# A nanobody against a CopY family transcriptional regulator

The starting design is a 125-residue nanobody (VHH) that sits across a helical surface and the neighboring strands of a CopY family transcriptional regulator from Mycobacteriales. All structures and outcomes here are computed predictions, untested by experiment.

Target: MRRASGQLEESILDLLGEHTELSVAQAREHLGSDLAHTTVMTALVRLHGKGLVDRERRGRSFVYTLNAPVDEIPALRAAMRMRTELGTRAERADVLASFVAALDPEDEATLRELLAKSDAAEHHR

Starting design: EVQLVESGGGLVQPGGSLTLSCAASGFTVSRYLNAWYRQAPGKKRELVAGIDSDGDTFYMDSVKGRFTISRDNAKNSVYLQMNSLRAEDTAVYYCATLMGWFDDYDGGQWDYELWGQGTLVTVSS

Here is the predicted structure of the unmutated complex.
Amino acid sequence: MRRASGQLEESILDLLGEHTELSVAQAREHLGSDLAHTTVMTALVRLHGKGLVDRERRGRSFVYTLNAPVDEIPALRAAMRMRTELGTRAERADVLASFVAALDPEDEATLRELLAKSDAAEHHR
Amino acid sequence: EVQLVESGGGLVQPGGSLTLSCAASGFTVSRYLNAWYRQAPGKKRELVAGIDSDGDTFYMDSVKGRFTISRDNAKNSVYLQMNSLRAEDTAVYYCATLMGWFDDYDGGQWDYELWGQGTLVTVSS
Repeated sequence: MRRASGQLEESILDLLGEHTELSVAQAREHLGSDLAHTTVMTALVRLHGKGLVDRERRGRSFVYTLNAPVDEIPALRAAMRMRTELGTRAERADVLASFVAALDPEDEATLRELLAKSDAAEHHR
Repeated sequence: EVQLVESGGGLVQPGGSLTLSCAASGFTVSRYLNAWYRQAPGKKRELVAGIDSDGDTFYMDSVKGRFTISRDNAKNSVYLQMNSLRAEDTAVYYCATLMGWFDDYDGGQWDYELWGQGTLVTVSS
């Protein structure tokens, strides 16, 4: 289920990177009006729960904005795609193994450093 | 009359478990996006977990793997199973049903949210 919802969430993040803020209705308009209101609303609420977007009520509707600087959006999109590709438990380990095996040495060193920081940083929210 | 009523809050030791219940009346809970939010003193209300009408679930990062949202359609109820509780989980927990609709008469979108009164969870040694 993460794969389908992850694709919509990725598209919404792209839109929020190009438009400062979006309501559900505005996001639907850009994505194609054949999507149900509740489908787009659910994707935006999921992104909000993940801490990737903020929302503010404006009149009768919420407007959503990115909870990250614009220059970080390509990395955020890439991370969401990676989560989507890890969508099944049976394939997750194989995908990770192949990804790690293909890393350039510089990227491998960066990944090792990031994992070491995550292990040492016991203060997650 | 539409209503959400939370129950199951209380005092629990760190590492303990608690199950919150949210009984819906006056509407069919499974037709909408259902979510648990929490608010600690002096903090903004934050989304903890959600379950959409298709039964797909999502969680904030800090509770993923420890909390499980579920829904019992026969009892018209939503649950939050909280395991491995930490002091940081202390908050008033709110059940919410997030309904969006388009009001053809006004030509606008309406993001309606129904909220319970909340149930206090205290994690303390």

Numbering is sequential along each chain and follows no antibody scheme. The binder's Leu33 (CDR1), Leu47 (framework), Phe58 (CDR2) and Leu98 (CDR3) cover the target helix running through Met41, Val45 and Gly49. Farther along, CDR3 reaches the target's His37 and its arginine-rich stretch from Arg55 to Phe62. Each variant is compared with the baseline, meaning the best design so far.

## CDR3 along the arginine-rich stretch

Q: The binder's Asp106 forms a salt bridge with target Arg60. Its Asp111 lies against target Ser61, hydrogen bonds to the backbone of Phe62, and uses its own backbone to bond with Arg57 and Arg60. Does tyrosine in place of Asp106, with leucine in place of Asp111, weaken or strengthen binding?

A: It weakens predicted binding, and the variant has no reliable pose. Losing acidic side chains beside a basic surface is a plausible cause, though neither mutation can be singled out.

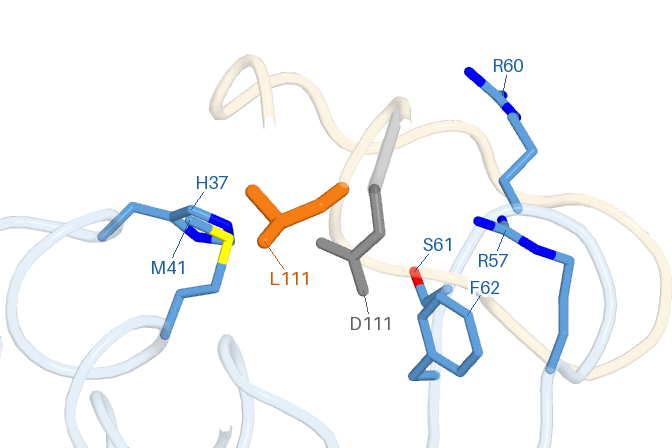
Leucine (orange) in place of Asp111 (gray), laid onto the baseline's pose, with target residues including Arg57, Arg60 and Phe62 in blue. Each close-up shows one of several predicted models, with close polar atoms joined by dashes; a bond that most other predictions lack is treated as absent in the text.

Q: The binder's Glu113 pairs with target Arg55 and rests against Phe62, whose backbone also bonds to binder Asp111. What is the binding outcome of tyrosine in place of Asp111 and isoleucine in place of Glu113?

A: A predicted reduction. The placement is too uncertain to read new contacts from, but neither replacement can pair with an arginine's charge, which may contribute.

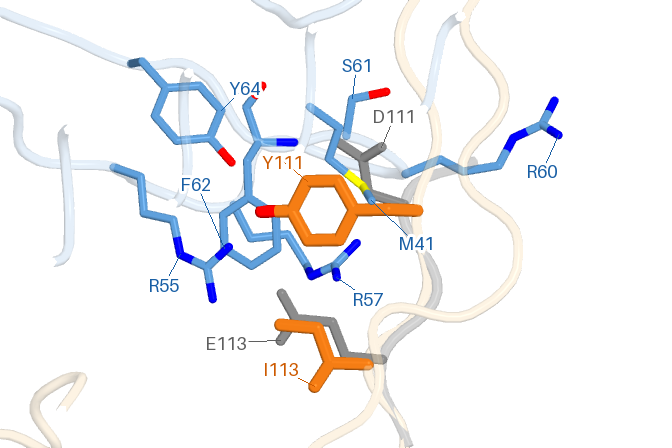
Tyrosine in place of Asp111 and isoleucine in place of Glu113, overlaid on the baseline's pose near target Arg55, Arg57 and Phe62.

## CDR3 between the helices and the target's Arg60

Q: The binder's Phe102 has no lasting target contact, and its Trp110 leans on target Arg60. Its Gln109 touches and hydrogen bonds to target His37, with a backbone bond to Ser61. Is a variant with tyrosine in place of both Phe102 and Gln109, and isoleucine in place of Trp110, an upgrade?

A: Yes, a large predicted upgrade, and it becomes the baseline. Tyr102 meets target Ala25 and His37 and hydrogen bonds to Arg28, while Tyr109 covers target Val24, Ala25 and His37. Ile110 stays against target Arg60, and the binder's Tyr37 loses its hydrogen bond to target Arg55. The rings probably help by burying a partly nonpolar patch, but this variant cannot divide the credit.

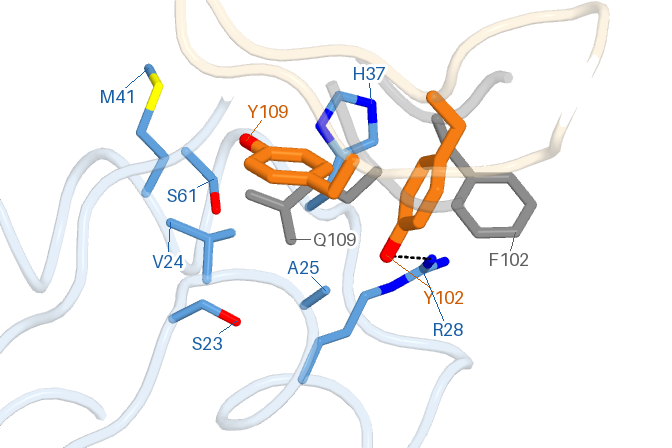
Tyrosines in place of Gln109 and Phe102, beside target Val24, Ala25, Arg28 and His37.

Q: The binder's Leu98 now rests on target Val45, and its Asp111 keeps its hydrogen bonds while fitting against target Ser61 and Phe62. Does isoleucine in place of Leu98, with phenylalanine in place of Asp111, strengthen the binder's hold?

A: No, predicted binding gets much weaker, and no dependable pose emerges. A bulky nonpolar ring may fit poorly in the aspartate's polar niche, although isoleucine's different branching could also matter.

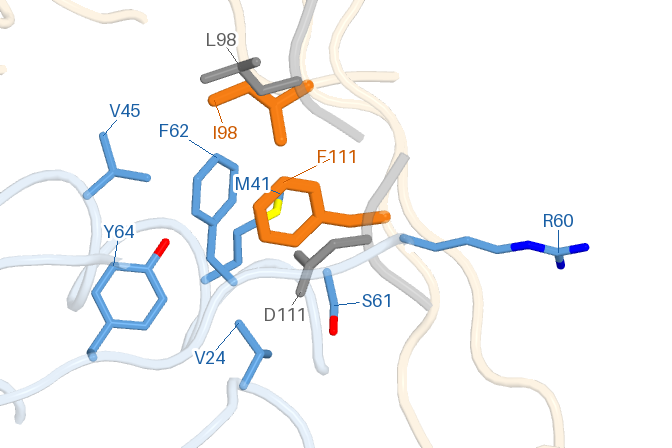
Phenylalanine in place of Asp111 and isoleucine in place of Leu98, with target Met41, Val45, Ser61 and Phe62.

Q: The binder's Leu98, Ile110 and Asp111 lie against target Val45, Arg60 and Phe62, respectively. Is binding tighter or looser with tyrosine in place of both Leu98 and Ile110, and glutamine in place of Asp111?

A: Looser, by prediction. Tyr98 reaches target Met41 and Val45, Tyr110 stays on target Arg60, and Gln111 keeps the old hydrogen bonds while also bonding to target Tyr64. Contacts shift elsewhere: binder Met60 gains target Lys50, but binder Asp103 loses a salt bridge to target Arg60, and Tyr109 trades target Ala25 for Met41. The larger side chains may unsettle the surrounding fit.

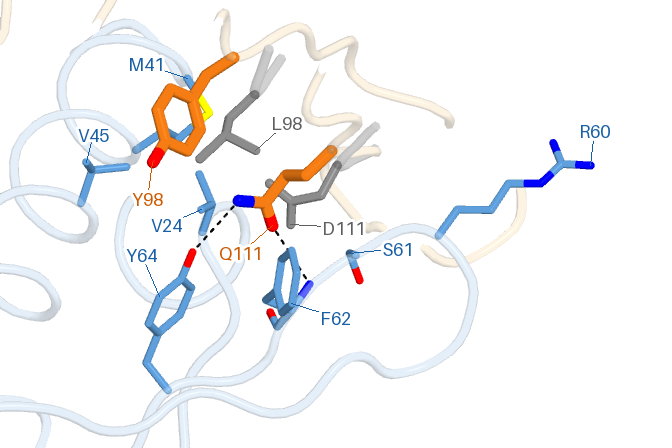
Glutamine in place of Asp111 and tyrosine in place of Leu98, near target Met41, Val45, Phe62 and Tyr64.

Q: The binder's Tyr102 contacts target Ala25, Arg28 and His37, and its Ile110 touches target Arg60. In which direction, if any, does binding move with aspartate in place of Tyr102 and alanine in place of Ile110?

A: No real change is predicted, and the baseline stays. Asp102 makes no stable contact, Ala110 still touches target Arg60, and binder Met60 and Leu98 pick up target Gly49 and Met41, respectively. Neither original side chain seems essential, though the added packing may offset a loss.

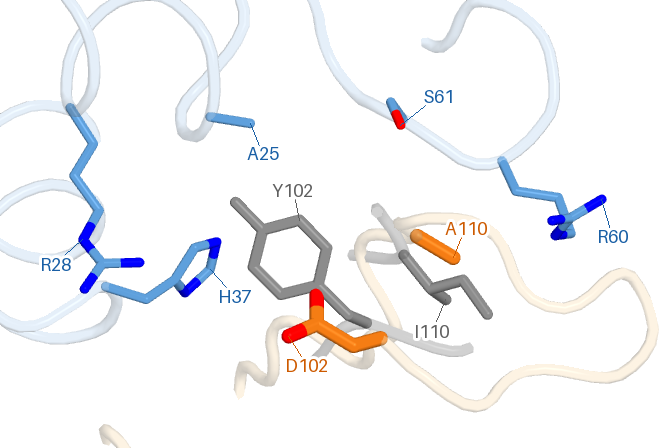
Aspartate in place of Tyr102 and alanine in place of Ile110, with target Ala25, Arg28, His37 and Arg60.

Q: The binder's Trp101 only grazes target His37, as its Gly108 does target Arg60. Does tyrosine in place of Trp101, with aspartate in place of Gly108, weaken or strengthen binding?

A: It strengthens predicted binding, and both mutations are carried forward. Asp108 forms a salt bridge with target Arg60, while Tyr101 just brushes target His37. Charge pairing is an appealing explanation, but either mutation could contribute.

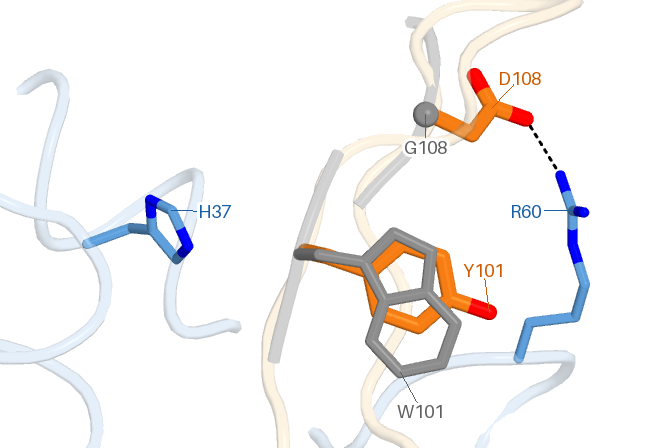
Aspartate in place of Gly108 and tyrosine in place of Trp101, beside target Arg60 and His37.

## Around the target's His37

Q: The binder's Tyr109 covers target Val24, Ala25 and His37. What is the binding outcome of the original glutamine in place of Tyr109?

A: A large predicted reduction. Gln109 keeps target Ala25 and regains the backbone bond to Ser61, but lets go of Val24 and His37. Binder Leu33 also loses target Met41, and binder Asp103 loses its salt bridge. This lone mutation shows that Tyr109 matters, probably because a broad ring covers the patch better than a flexible polar chain.

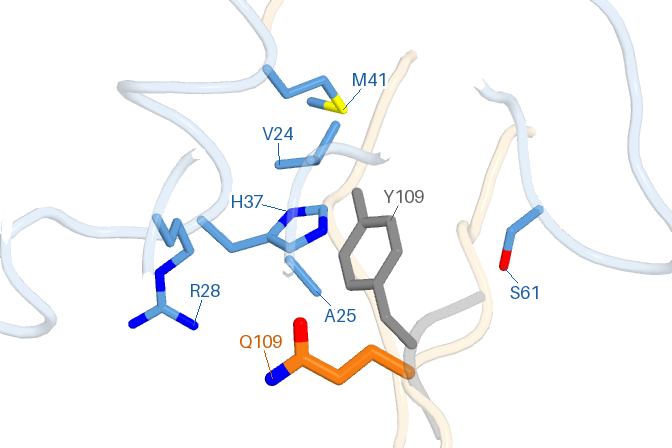
Glutamine in place of Tyr109, with target Val24, Ala25, His37 and Ser61.

Q: The binder's Tyr101 makes only glancing contact with target His37. Is tryptophan in place of Tyr101 an upgrade?

A: No, it is a predicted downgrade. Trp101 has no persistent target contact. Since Asp108 is still present, Tyr101 appears to help in its own right, although the contacts do not explain how.

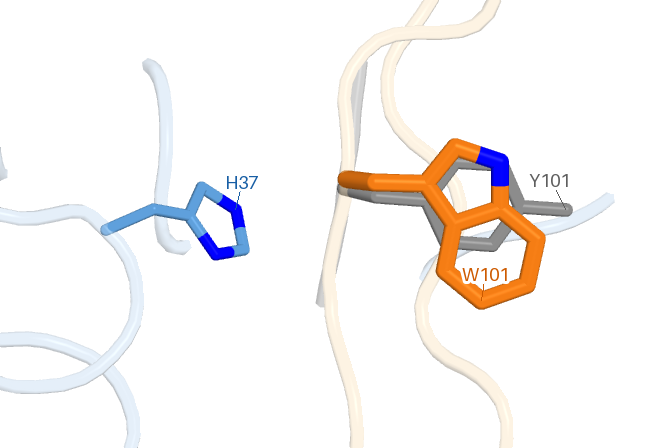
Tryptophan in place of Tyr101, near target His37.

Q: The binder's Tyr109 still lies over target Val24, Ala25 and His37. Does tryptophan in place of Tyr109 strengthen the binder's hold?

A: No, predicted binding stays roughly level, and tyrosine is kept. Trp109 covers target Ala25 and His37 but not Val24. Set beside the glutamine result, this suggests that an aromatic face is what counts here.

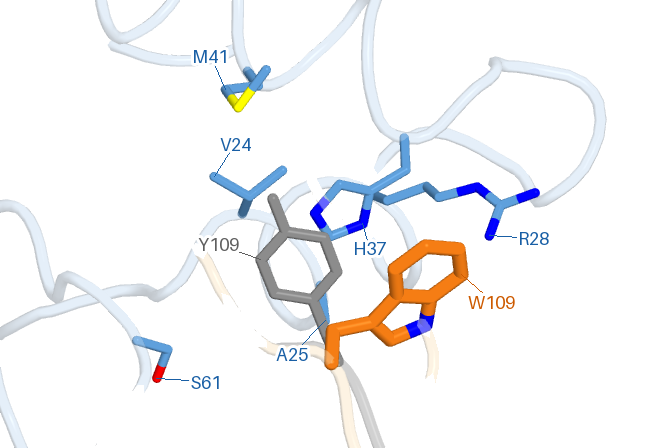
Tryptophan in place of Tyr109, with target Val24, Ala25 and His37.

## The flanks of CDR3

Q: The binder's Leu98 touches target Val45, while its Asp106 and Ile110 meet target Arg60 through a salt bridge and packing, respectively. Is binding tighter or looser with lysine in place of Leu98, serine in place of Asp106 and glutamate in place of Ile110?

A: Much looser in the prediction, with no trustworthy pose. Putting a charge against valine and removing a salt bridge are both plausible costs, but they cannot be separated.

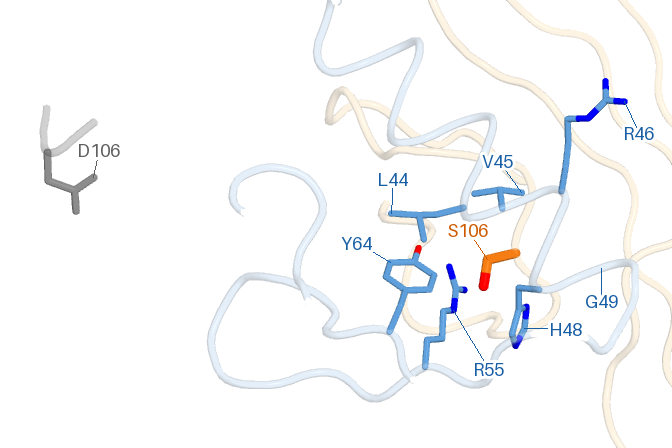
Serine in place of Asp106, laid onto the baseline's pose, with target Val45, Arg46, Arg55 and Tyr64 among the residues drawn.

Q: The binder's Tyr112 has no consistent contact with the target. In which direction, if any, does binding move with glutamate in place of Tyr112?

A: Upward: predicted binding improves, and this becomes the baseline. Glu112 has no consistent partner either, so direct contacts do not explain the gain. Extra negative charge may suit the arginine-rich surface at a distance.

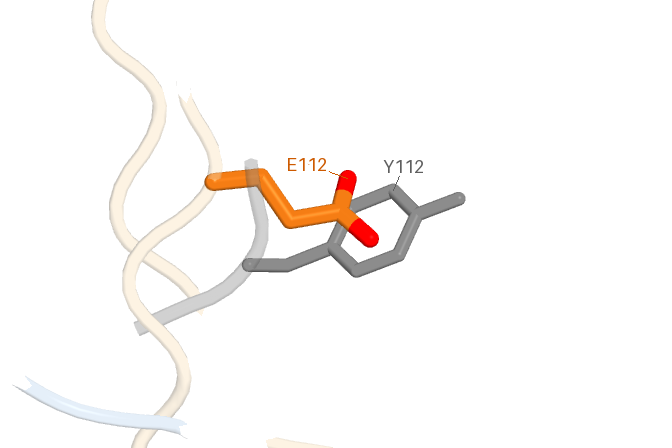
Glutamate in place of Tyr112, with no target residue close enough to draw.

Q: The binder's Asp111 bonds to target Arg57, Arg60 and Phe62 and fits against Ser61. Does tyrosine in place of Asp111, on its own, weaken or strengthen binding?

A: It greatly weakens predicted binding. Tyr111 touches target Met41, Ser61 and Phe62 and keeps its own backbone bonds, but the bond to the Phe62 backbone disappears. Binder Gly100, Tyr102 and Asp108 lose contacts with target His37, Ala25 and Arg60, respectively. The small aspartate probably anchors CDR3 in a way that larger residues cannot.

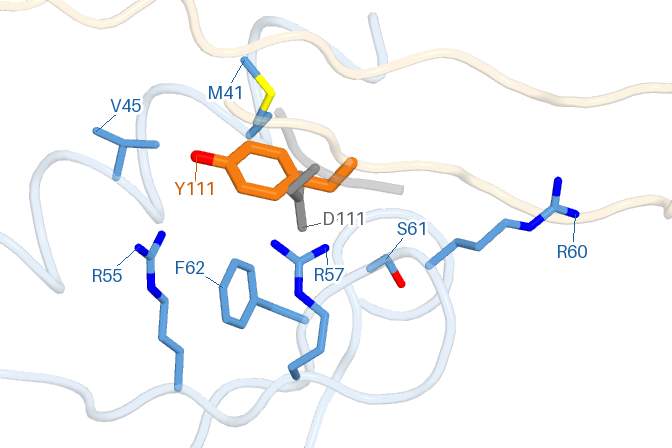
Tyrosine in place of Asp111, among target Met41, Arg57, Arg60, Ser61 and Phe62.

## CDR2 and the helical face

Q: The binder's Phe58 lies on target Thr42 and Arg46, and its Tyr102 on target Ala25 and His37. What is the binding outcome of glutamate in place of Phe58 and asparagine in place of Tyr102?

A: A large predicted reduction. Glu58 forms salt bridges with target Arg46 and Lys50, but leaves Thr42 and approaches the like-charged Glu9. Asn102 hydrogen bonds to target His37, while binder Gly100 loses its bond there and binder Met60 leaves target Gly49. Since an earlier variant tolerates losing Tyr102, the mutation of Phe58 is the likelier cause.

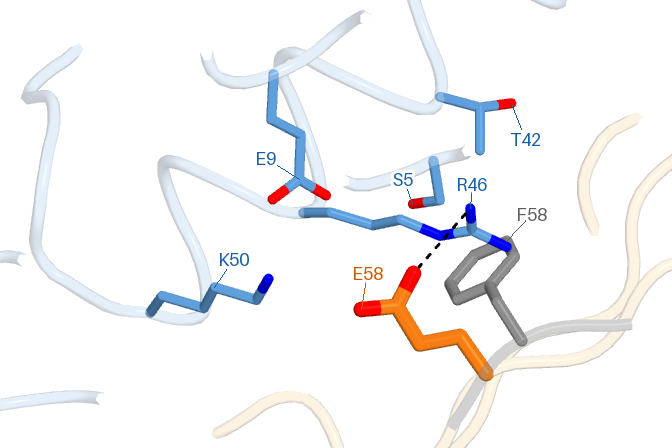
Glutamate in place of Phe58, near target Glu9, Thr42, Arg46 and Lys50.

Q: The binder's Asp54 skims target Arg2, its Leu98 rests on target Val45, and its Ile110 on target Arg60. Is a variant with asparagine in place of Asp54, glutamine in place of Leu98 and tyrosine in place of Ile110 an upgrade?

A: No, it is a large predicted downgrade. Asn54 has no stable partner, Gln98 touches target Met41 instead of Val45, and Tyr110 lies against and hydrogen bonds to target Arg60. Binder Asp108 loses its salt bridge, Tyr102 leaves target Ala25, and binder Lys64 nears the like-charged target Arg92. Losing the nonpolar contact at position 98 may contribute, but no mutation is isolated.

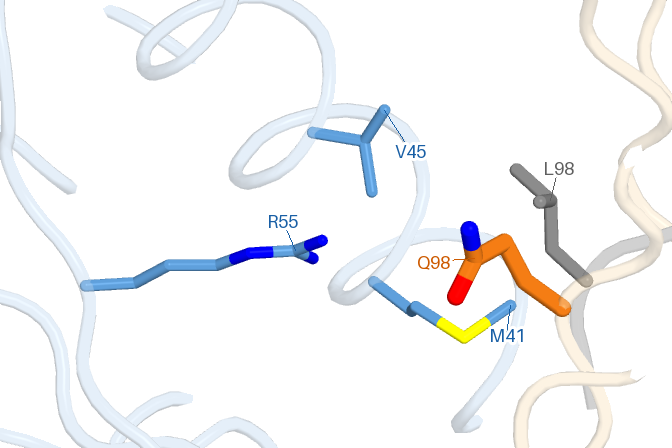
Glutamine in place of Leu98, with target Met41, Val45 and Arg55.

## The whole interface

The best design overall carries Tyr101, Tyr102, Asp108, Tyr109, Ile110 and Glu112. Its predicted binding is far better than the start's, and its interface is modelled with confidence.

Final design: EVQLVESGGGLVQPGGSLTLSCAASGFTVSRYLNAWYRQAPGKKRELVAGIDSDGDTFYMDSVKGRFTISRDNAKNSVYLQMNSLRAEDTAVYYCATLMGYYDDYDGDYIDEELWGQGTLVTVSS

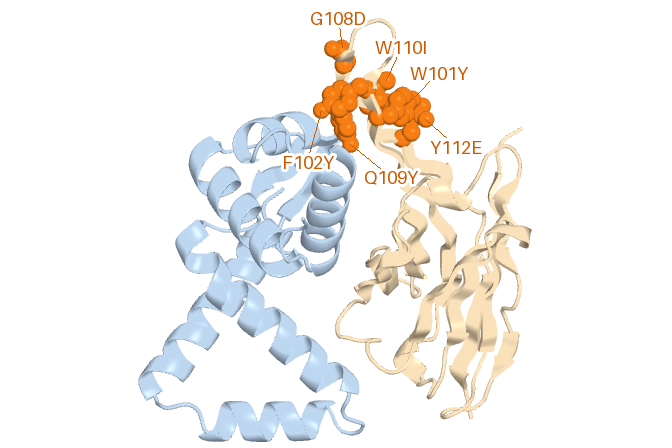
The final complex, with the target pale blue, the binder pale orange and side chains that differ from the start as orange spheres.

The predictions most clearly favor an aromatic ring at binder position 109, over target Ala25 and His37, and aspartate at 111, against the target's Arg57 to Phe62 segment. They also prefer tyrosine to tryptophan at 101 and glutamate to tyrosine at 112, for reasons the contacts leave open. An acidic CDR3 appears to suit this site, with binder Asp103, Asp106 and Asp108 around target Arg60 and binder Glu113 at target Arg55.

On the helical face, the predictions favor keeping the binder's nonpolar Phe58 and Leu98, although neither is mutated alone. Binder positions 102 and 110 seem more forgiving. The changes to avoid are larger side chains at 111, glutamine at 109, and polar or charged replacements for the packing on the helix, even when they bring new salt bridges.